The target is a DUF2917 family protein from Seleniivibrio.

Target sequence: MTTKQELRLKRFQTKGFEDARSISIYCTEGSLWVTAGNSLGDRVVYAGKEIHIIASGKVVVEALADSVSFVTVMADMPQPHAKTADNN

Starting nanobody, numbered sequentially along the chain: QVQLVESGGGSVQAGGSLRLSCVASGDTAFINLMGWFRQAPGKEREGVAALTTFGGSTYYADSVKGRFTVSLDNAKNTVYLQMNSLKPEDTALYYCAASYWVSSDVFEPEEYDYWGQGTQVTVSA

Backbone model:
């Protein structure tokens, strides 16, 4: 399953991505600090730059300045049981 | 930890061909970018070719476009650099490099986390 979103963050706001096979982040305004789990490290993404990582675990994006980016996430299909566990 | 081992270097006359190999071992599952760099004596290390393991995109320095081809054999964790129509200017120590991240600057050495020891390519006139 592939999702695409525009991500607008104010300075120091964060957005987390769980269970992604891969994530691409194209920054158009500001700058982002991106951290990946499993000891994969981190990168800073400035306006005009794009990064991609094959992620396992949590990826966290933090705005270092008011930022706009476009994020593409590829993930495994959600399991039906996971959706029914949401009982809201 | 990733270990990279290059092979296939040697001496060849101008116009000749060589195929370099780079075998990756260790924590290879998350390698996303593999690149070939070269360094001639007295010169800075420069990017030659790169390949993403996810999506299969390839990148070439202008000086090698049409002559060099980078490819990947996932089953063997091996990246190849096929070098055709070699010129004396291609003489250098060739390095394999790898990263878990792909950035817009695929030819910046600082974007690569792991490096091989290098294999020498010598092209005589």
């Amino acid at each position: 399953m592939t999702t695409k979103q525009e991500l607008r963050l104010k300075r120091f706001q964060t957005k987390g991505f769980e269970d992604a096979r891969s994530i691409s982040i194209y920054c158009t305004e500001g700058s982002l600090w991106v951290t990946a789990g499993n000891s994969l490290g981190d990168r800073v993404v400035y306006a005009g730059k794009e990064i991609h990582i094959i992620a396992s675990g949590k990826v966290v994006v933090e705005a270092l300045a008011d930022s706009v980016s476009f994020v593409t996430v590829m993930a495994d299909m959600p399991q039906p049981h996971a959706k029914t566990a949401d009982n809201n | 930890q990733v270990q990279l081992v290059e092979s296939g270097g040697g001496s060849v006359q101008a116009g000749g061909s060589l195929r370099l190999s780079c075998v990756a071992s260790g924590d290879t599952a998350f390698i996303n970018l593999m690149g070939w760099f070269r360094q001639a004596p007295g010169k800075e290390r420069e990017g030659v070719a790169a390949l993403t393991t996810f999506g299969g995109s390839t990148y070439y320095a202008d000086s090698v476009k049409g002559r060099f081809t980078v490819s990947l054999d996932n089953a063997k964790n091996t990246v190849y650099l096929q070098m055709n129509s070699l010129k004396p200017e291609d003489t250098a120590l060739y390095y394999c490099a790898a990263s878990y991240w792909v950035s817009s600057d695929v030819f910046e050495p600082e974007e690569y986390d792991y490096w091989g020891q290098g294999t020498q390519v010598t092209v005589s006139a």

All structures and binding outcomes here are computed predictions, and none has been checked by experiment.

The first variant changes W to I at position 101, in CDR3. The tryptophan lies against target V34, A36, G41, D42, R43, I51 and I53 and hydrogen-bonds to the L40 backbone. The predicted interface is far worse than that of the reference, our best design so far, and we drop the mutation. No reliable pose emerges. Isoleucine probably cannot cover so broad a patch, and it has no ring NH to donate.

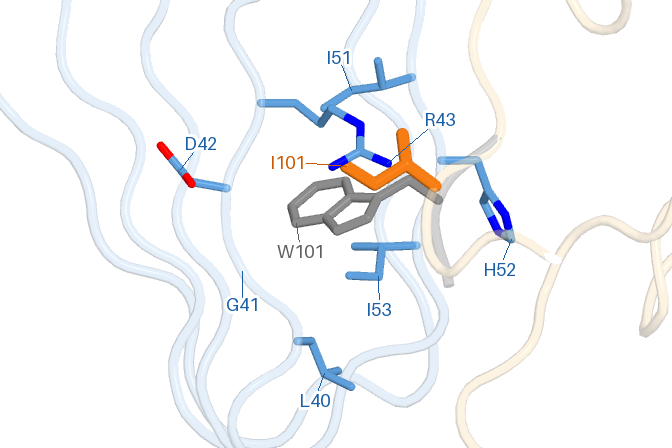
W to I at 101, overlaid on the earlier pose near target L40, R43, I51 and I53, with the old side chain gray, the new one orange and target residues blue. Only one of the repeated predictions is pictured each time, with dashes for its possible hydrogen bonds; the description keeps to bonds found in a majority of the models.

Next is F to L at position 30, in CDR1, where the ring rests on target L40 and S56. If tested, this variant is expected to come out ahead of the reference, and it takes over that role. Leucine keeps only the L40 contact, while binder F54 loses target H52 and M74. An aliphatic side chain may suit L40, but the contacts do not explain the gain.

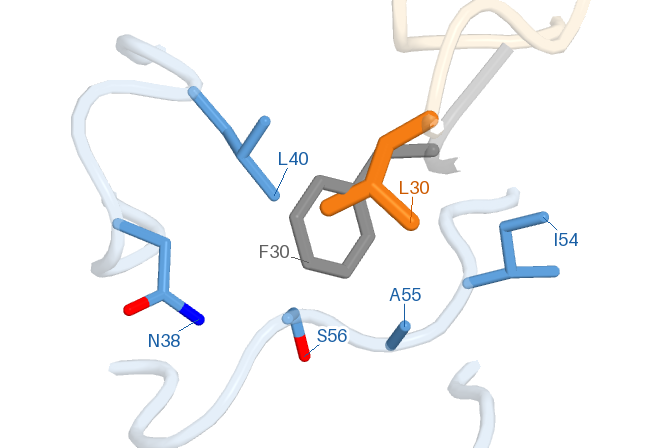
F to L at 30, with target L40, A55 and S56.

We combine N to L at position 32, S to P at 99 and W to F at 101. In the reference, N32 (CDR1) leans on target I54, S99 (CDR3) hydrogen-bonds to target R43, and W101 covers its broad patch. The trio pushes predicted binding steeply downward and is dropped. The model finds no convincing pose. Losing the serine hydroxyl or shrinking the ring could each matter, but the effects cannot be separated.

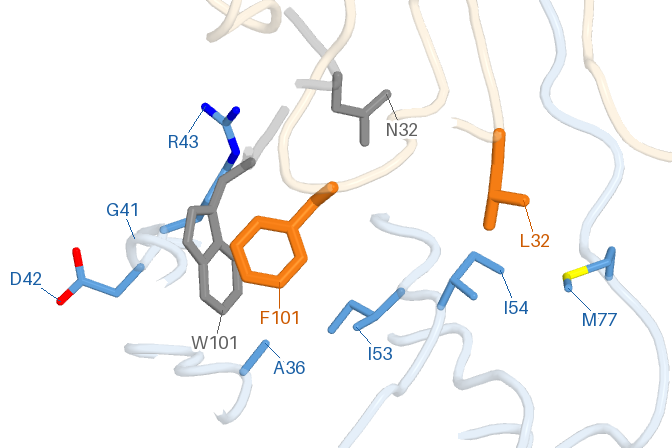
W to F at 101 and N to L at 32, with target A36, R43, I53 and I54.

Now comes G to S at position 55, a CDR2 residue with no lasting target contact. The change seems to hurt predicted binding badly, so glycine stays. The complex has no dependable pose. Glycine allows backbone angles that serine resists, though nothing in the contacts accounts for the result.

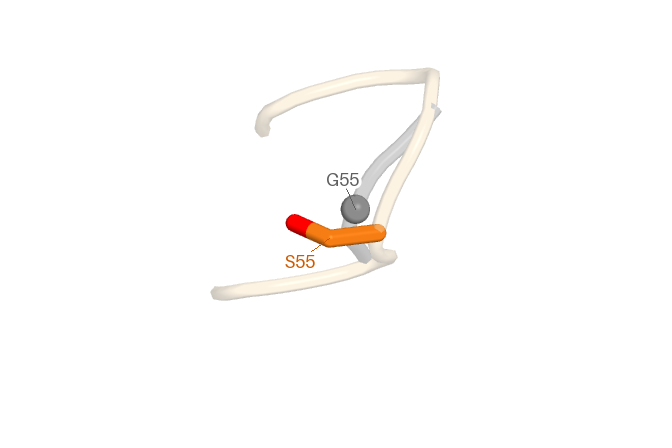
G to S at 55, overlaid on the earlier pose, with no target residue near enough to draw.

The next mutation is S to N at position 103, where the CDR3 serine grazes target E50 and I51. All told, this variant is predicted to bind much more weakly, and we discard it. Its placement is uncertain. Position 103 sits between two residues that pair with the target backbone, so a longer side chain may disturb that pairing.

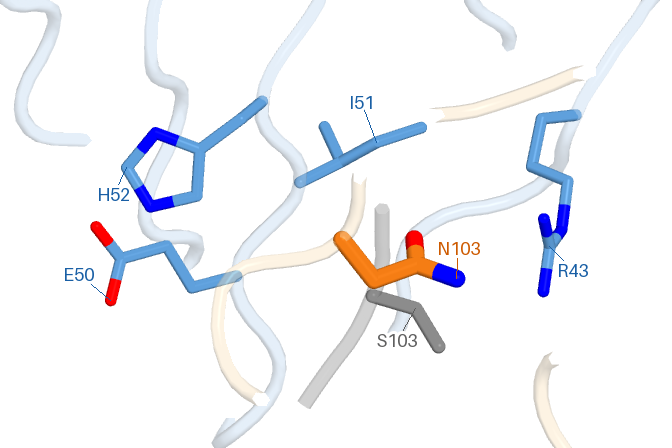
S to N at 103, with target E50, I51 and H52.

We try E to D at position 111, in CDR3. The glutamate forms a salt bridge and a backbone hydrogen bond with target R43. When aspartate enters the reference, modelled binding is greatly weakened, so it is not kept. No trustworthy pose results. The charge is the same, but in this background the shorter side chain may fall short of R43.

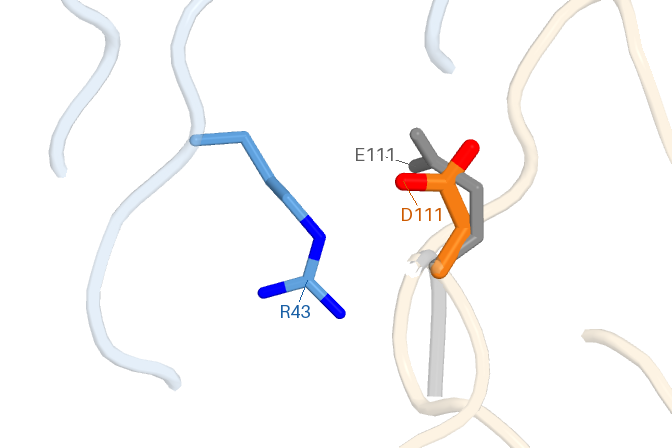
E to D at 111, with target R43.

The following variant has G to S at position 55, V to A at 102 and E to D at 111. G55 has no regular partner, V102 in CDR3 pairs backbone to backbone with target H52, and E111 holds target R43. The predicted interface is better than that of the reference, and all three mutations carry forward.

S55 remains without a partner and A102 keeps the backbone pairing. D111 retains the backbone hydrogen bond to R43 but moves its salt bridge to target K49. Binder N32 gains a hydrogen bond to the H52 backbone, F54 regains H52, and S104 settles against target E50. Since two of these mutations do very poorly alone, context matters. The smaller A102 may let the loop seat differently, though it is not tried alone here.

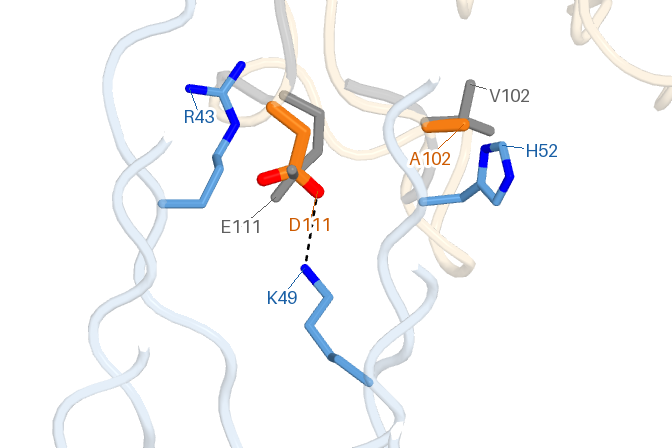
V to A at 102 and E to D at 111, with target R43, K49 and H52.

We change N to S at position 32. The asparagine now hydrogen-bonds to both the backbone and side chain of target H52 and rests on I54. In a test, the variant would be expected to finish about level with the reference, which stays. Serine bonds to the I54 backbone instead, perhaps trading one polar anchor for another.

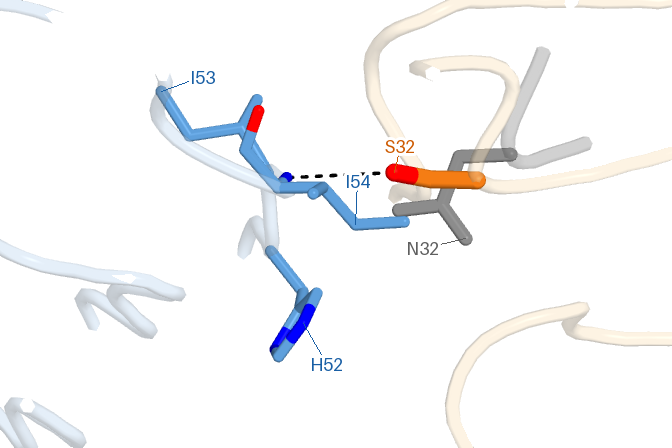
N to S at 32, with target H52, I53 and I54.

Next is M to V at position 34, a CDR1 residue without consistent target contact. Basically, predicted binding goes nowhere, and we keep methionine. Valine does not engage the target either, which probably explains the tolerance.

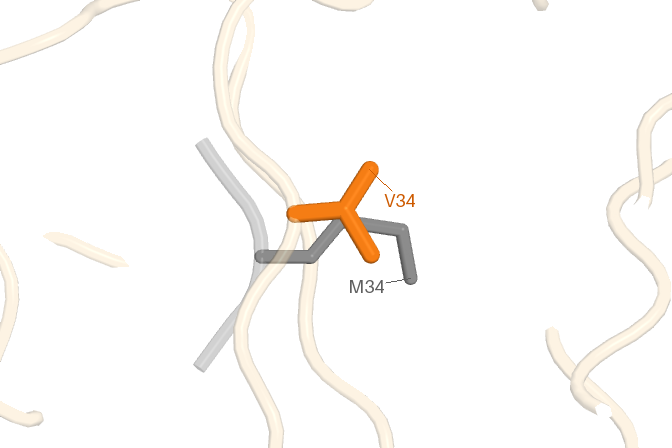
M to V at 34, with no target residue within drawing range.

Another variant puts N to A at position 32, replacing the amide that bonds to target H52 and leans on I54. The change seems to do almost nothing to modelled binding, and the reference stands. Alanine only brushes H52 and I54, suggesting that the asparagine's hydrogen bonds are dispensable here.

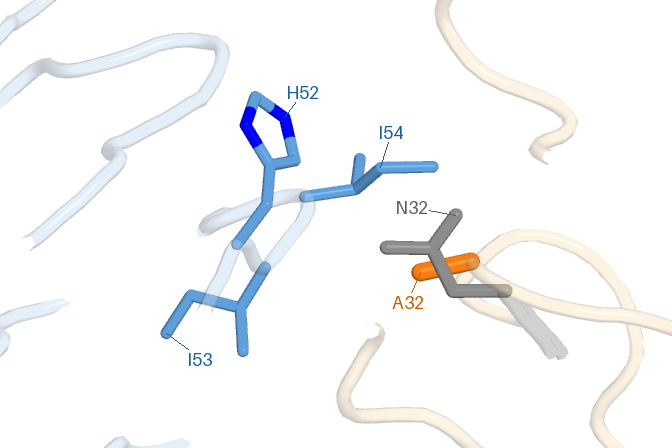
N to A at 32, with target H52, I53 and I54.

We group N to I at position 32, F to Y at 54 and E to D at 108. Binder N32 and F54 (CDR2) both contact target H52 and I54, while E108 (CDR3) has no stable partner. All told, the variant is predicted to bind more weakly and is set aside. I32 lies against target H52, I53 and I54 without hydrogen bonds, Y54 keeps only H52, and D108 grazes K49. The two bulkier side chains may compete for room near I54, but no single mutation can be blamed.

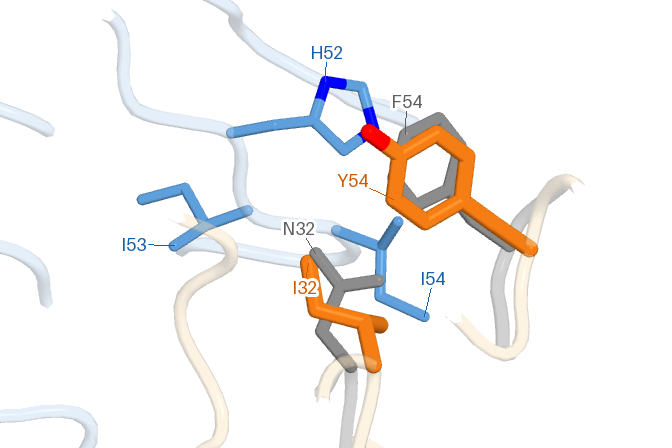
N to I at 32 and F to Y at 54, with target H52, I53 and I54.

Then come N to L at position 32, M to V at 34 and S to T at 103. N32 contacts target H52 and I54, M34 has no steady partner, and S103 skims target K49, E50 and I51. When these enter the reference, predicted binding is sharply weakened, and none is kept. L32 presses on H52, I53 and I54, V34 stays clear, T103 brushes only E50 and I51, and binder S104 loses its packing on E50. As V34 is neutral alone, added bulk at 32 or 103 is the likelier cause.

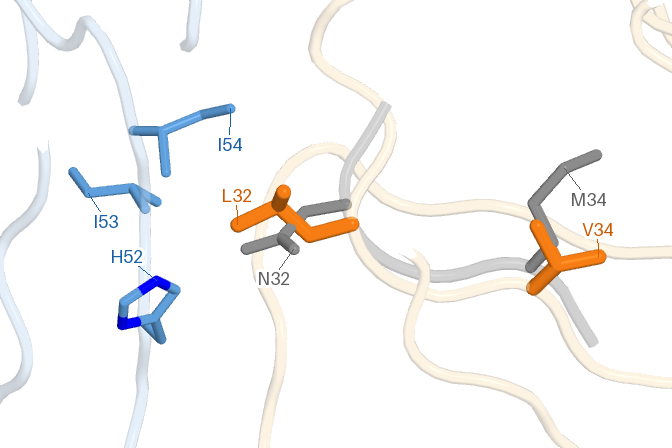
N to L at 32 and M to V at 34, with target H52, I53 and I54.

We try S to R at position 99, whose serine hydrogen-bonds to target R43. The predicted interface is far worse than that of the reference, so serine stays. No credible pose is found. A long, positive side chain next to R43 would plausibly bring both crowding and repulsion.

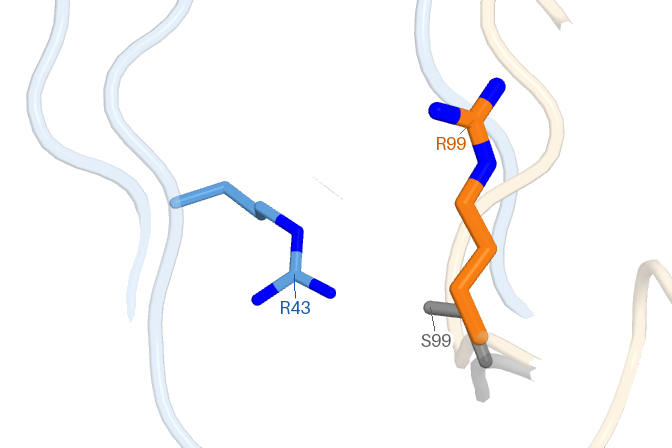
S to R at 99, overlaid on the earlier pose beside target R43.

Next is T to I at position 52, a CDR2 residue that makes no sustained target contact. If tested, the variant should, by prediction, come out ahead, and it becomes the reference. Binder I52 does not engage the target either. However, F54 gains target S22 and A102 now rests on target H52, while N32 lets go of I54 and W101 of G41. The benefit looks indirect, perhaps through packing within the binder that repositions its loops.

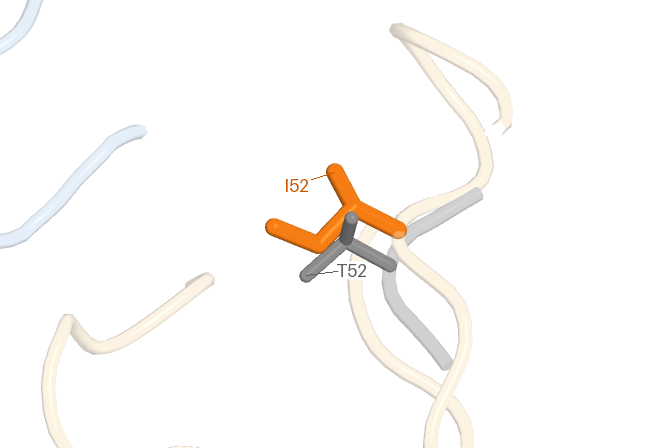
T to I at 52, with no target residue close enough to show.

We change S to T at position 99, the serine bonded to target R43. Basically, this pushes predicted binding downward, and it is dropped. Threonine keeps the hydrogen bond, but binder F54 loses target S22. A hydroxyl alone is apparently not enough, and the extra methyl may nudge the pose.

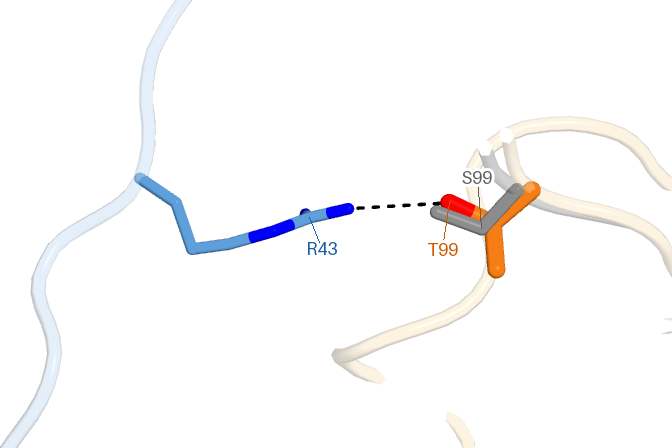
S to T at 99, with target R43.

The next mutation is A to V at position 102, where alanine both pairs with the target H52 backbone and packs against that residue. The change seems to hurt modelled binding severely, so alanine stays. No firm pose remains. Valine is accommodated in the starting design, so its branched side chain probably conflicts with the arrangement reached since. This isolates alanine as important in the present background.

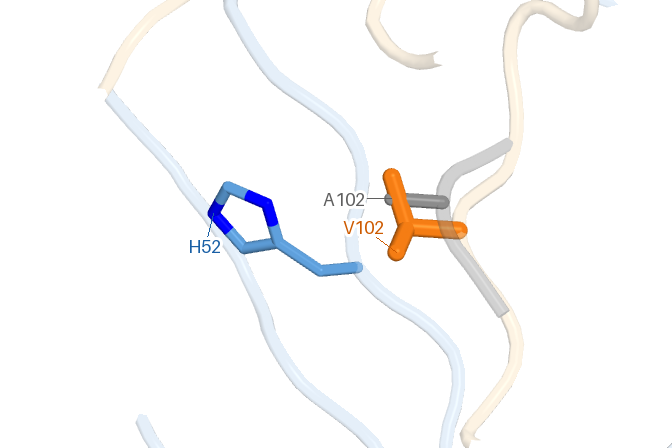
A to V at 102, overlaid on the earlier pose beside target H52.

We try N to G at position 32, where asparagine hydrogen-bonds to the backbone and side chain of target H52. All told, the variant is predicted to bind far more weakly and is discarded. Glycine just grazes I54, and binder L30 loses target A55. Alanine is tolerated in the previous reference without these bonds, so a more flexible CDR1 may be the problem, although the background also differs.

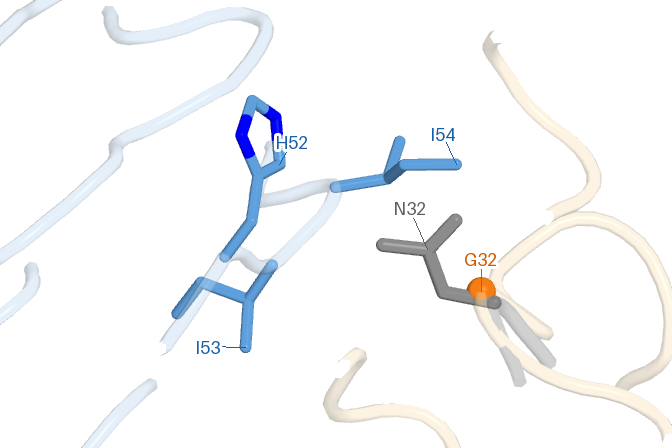
N to G at 32, with target H52, I53 and I54.

Now comes S to Y at position 104. This CDR3 serine pairs backbone to backbone with target E50, adds another hydrogen bond to that backbone and packs on the residue. When tyrosine enters the reference, computed binding is heavily weakened, and we keep serine. The model cannot place the binder with confidence. A large ring probably cannot tuck against the strand as a short hydroxyl does.

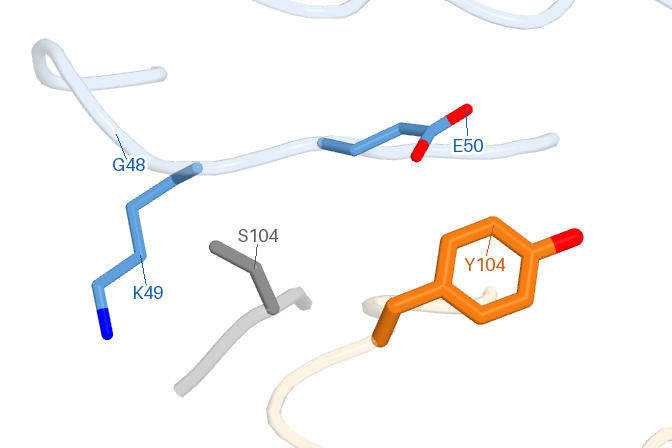
S to Y at 104, with target G48, K49 and E50.

We combine S to Q at position 104, D to L at 105 and D to E at 111. S104 grips target E50, both CDR3 aspartates form salt bridges with K49, and D111 also has a backbone hydrogen bond to R43. The predicted interface is far worse than that of the reference, which stands. Q104 hardly reaches E50, L105 merely rests on K49, E111 keeps only the R43 hydrogen bond, and A102 loses its packing on target H52. Losing the E50 pairing and both K49 bridges probably explains this, in unknown shares.

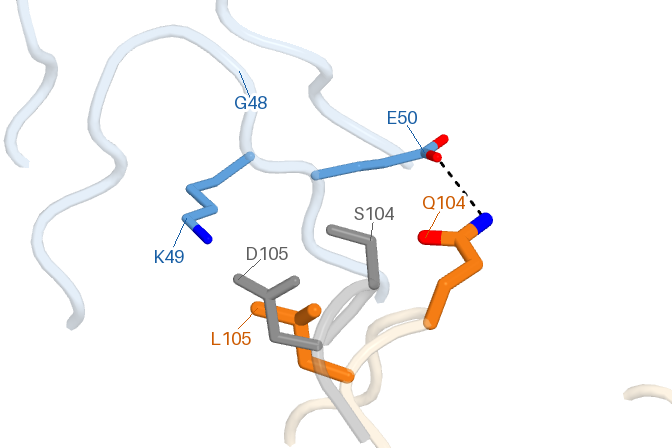
S to Q at 104 and D to L at 105, with target G48, K49 and E50.

The best design overall carries F to L at 30, T to I at 52, G to S at 55, V to A at 102 and E to D at 111. Its interface is modelled with confidence and predicted to be far better than the starting one.

Final sequence: QVQLVESGGGSVQAGGSLRLSCVASGDTALINLMGWFRQAPGKEREGVAALITFSGSTYYADSVKGRFTVSLDNAKNTVYLQMNSLKPEDTALYYCAASYWASSDVFEPEDYDYWGQGTQVTVSA

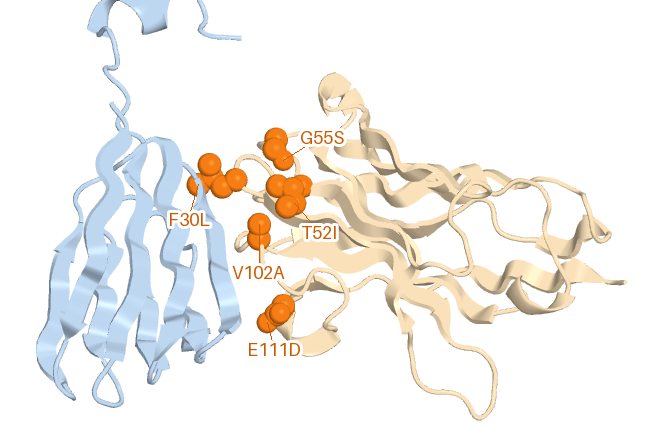
The whole final complex, with the target pale blue, the binder pale orange and side chains that differ from the start as orange spheres.

For this target, the predictions favor a CDR3 that pairs with the strand running from E50 to H52, using small side chains: alanine at binder 102 and serine at 103 and 104. Beside them, tryptophan at 101 covers target V34, A36, L40, D42, R43, I51 and I53. Acidic residues meet the target's positive charges, with D105 and D111 on K49 and D113 on R43, which also takes a hydrogen bond from binder S99.

Around this core, the favored design places L30 and Y100 on target L40, and F54 on target S22, H52, I54 and M74. Binder position 32 accepts asparagine, serine or alanine, and isoleucine at binder 52 appears to help indirectly. The predictions argue against shrinking W101, enlarging 99 or 102 to 104, and putting glycine at 32. Bulky hydrophobes at 32 and loss of the K49 salt bridges also look unfavorable, though they are seen only in combinations. S55 and D111 are favored only in the company of A102 and should not be assumed to transfer alone.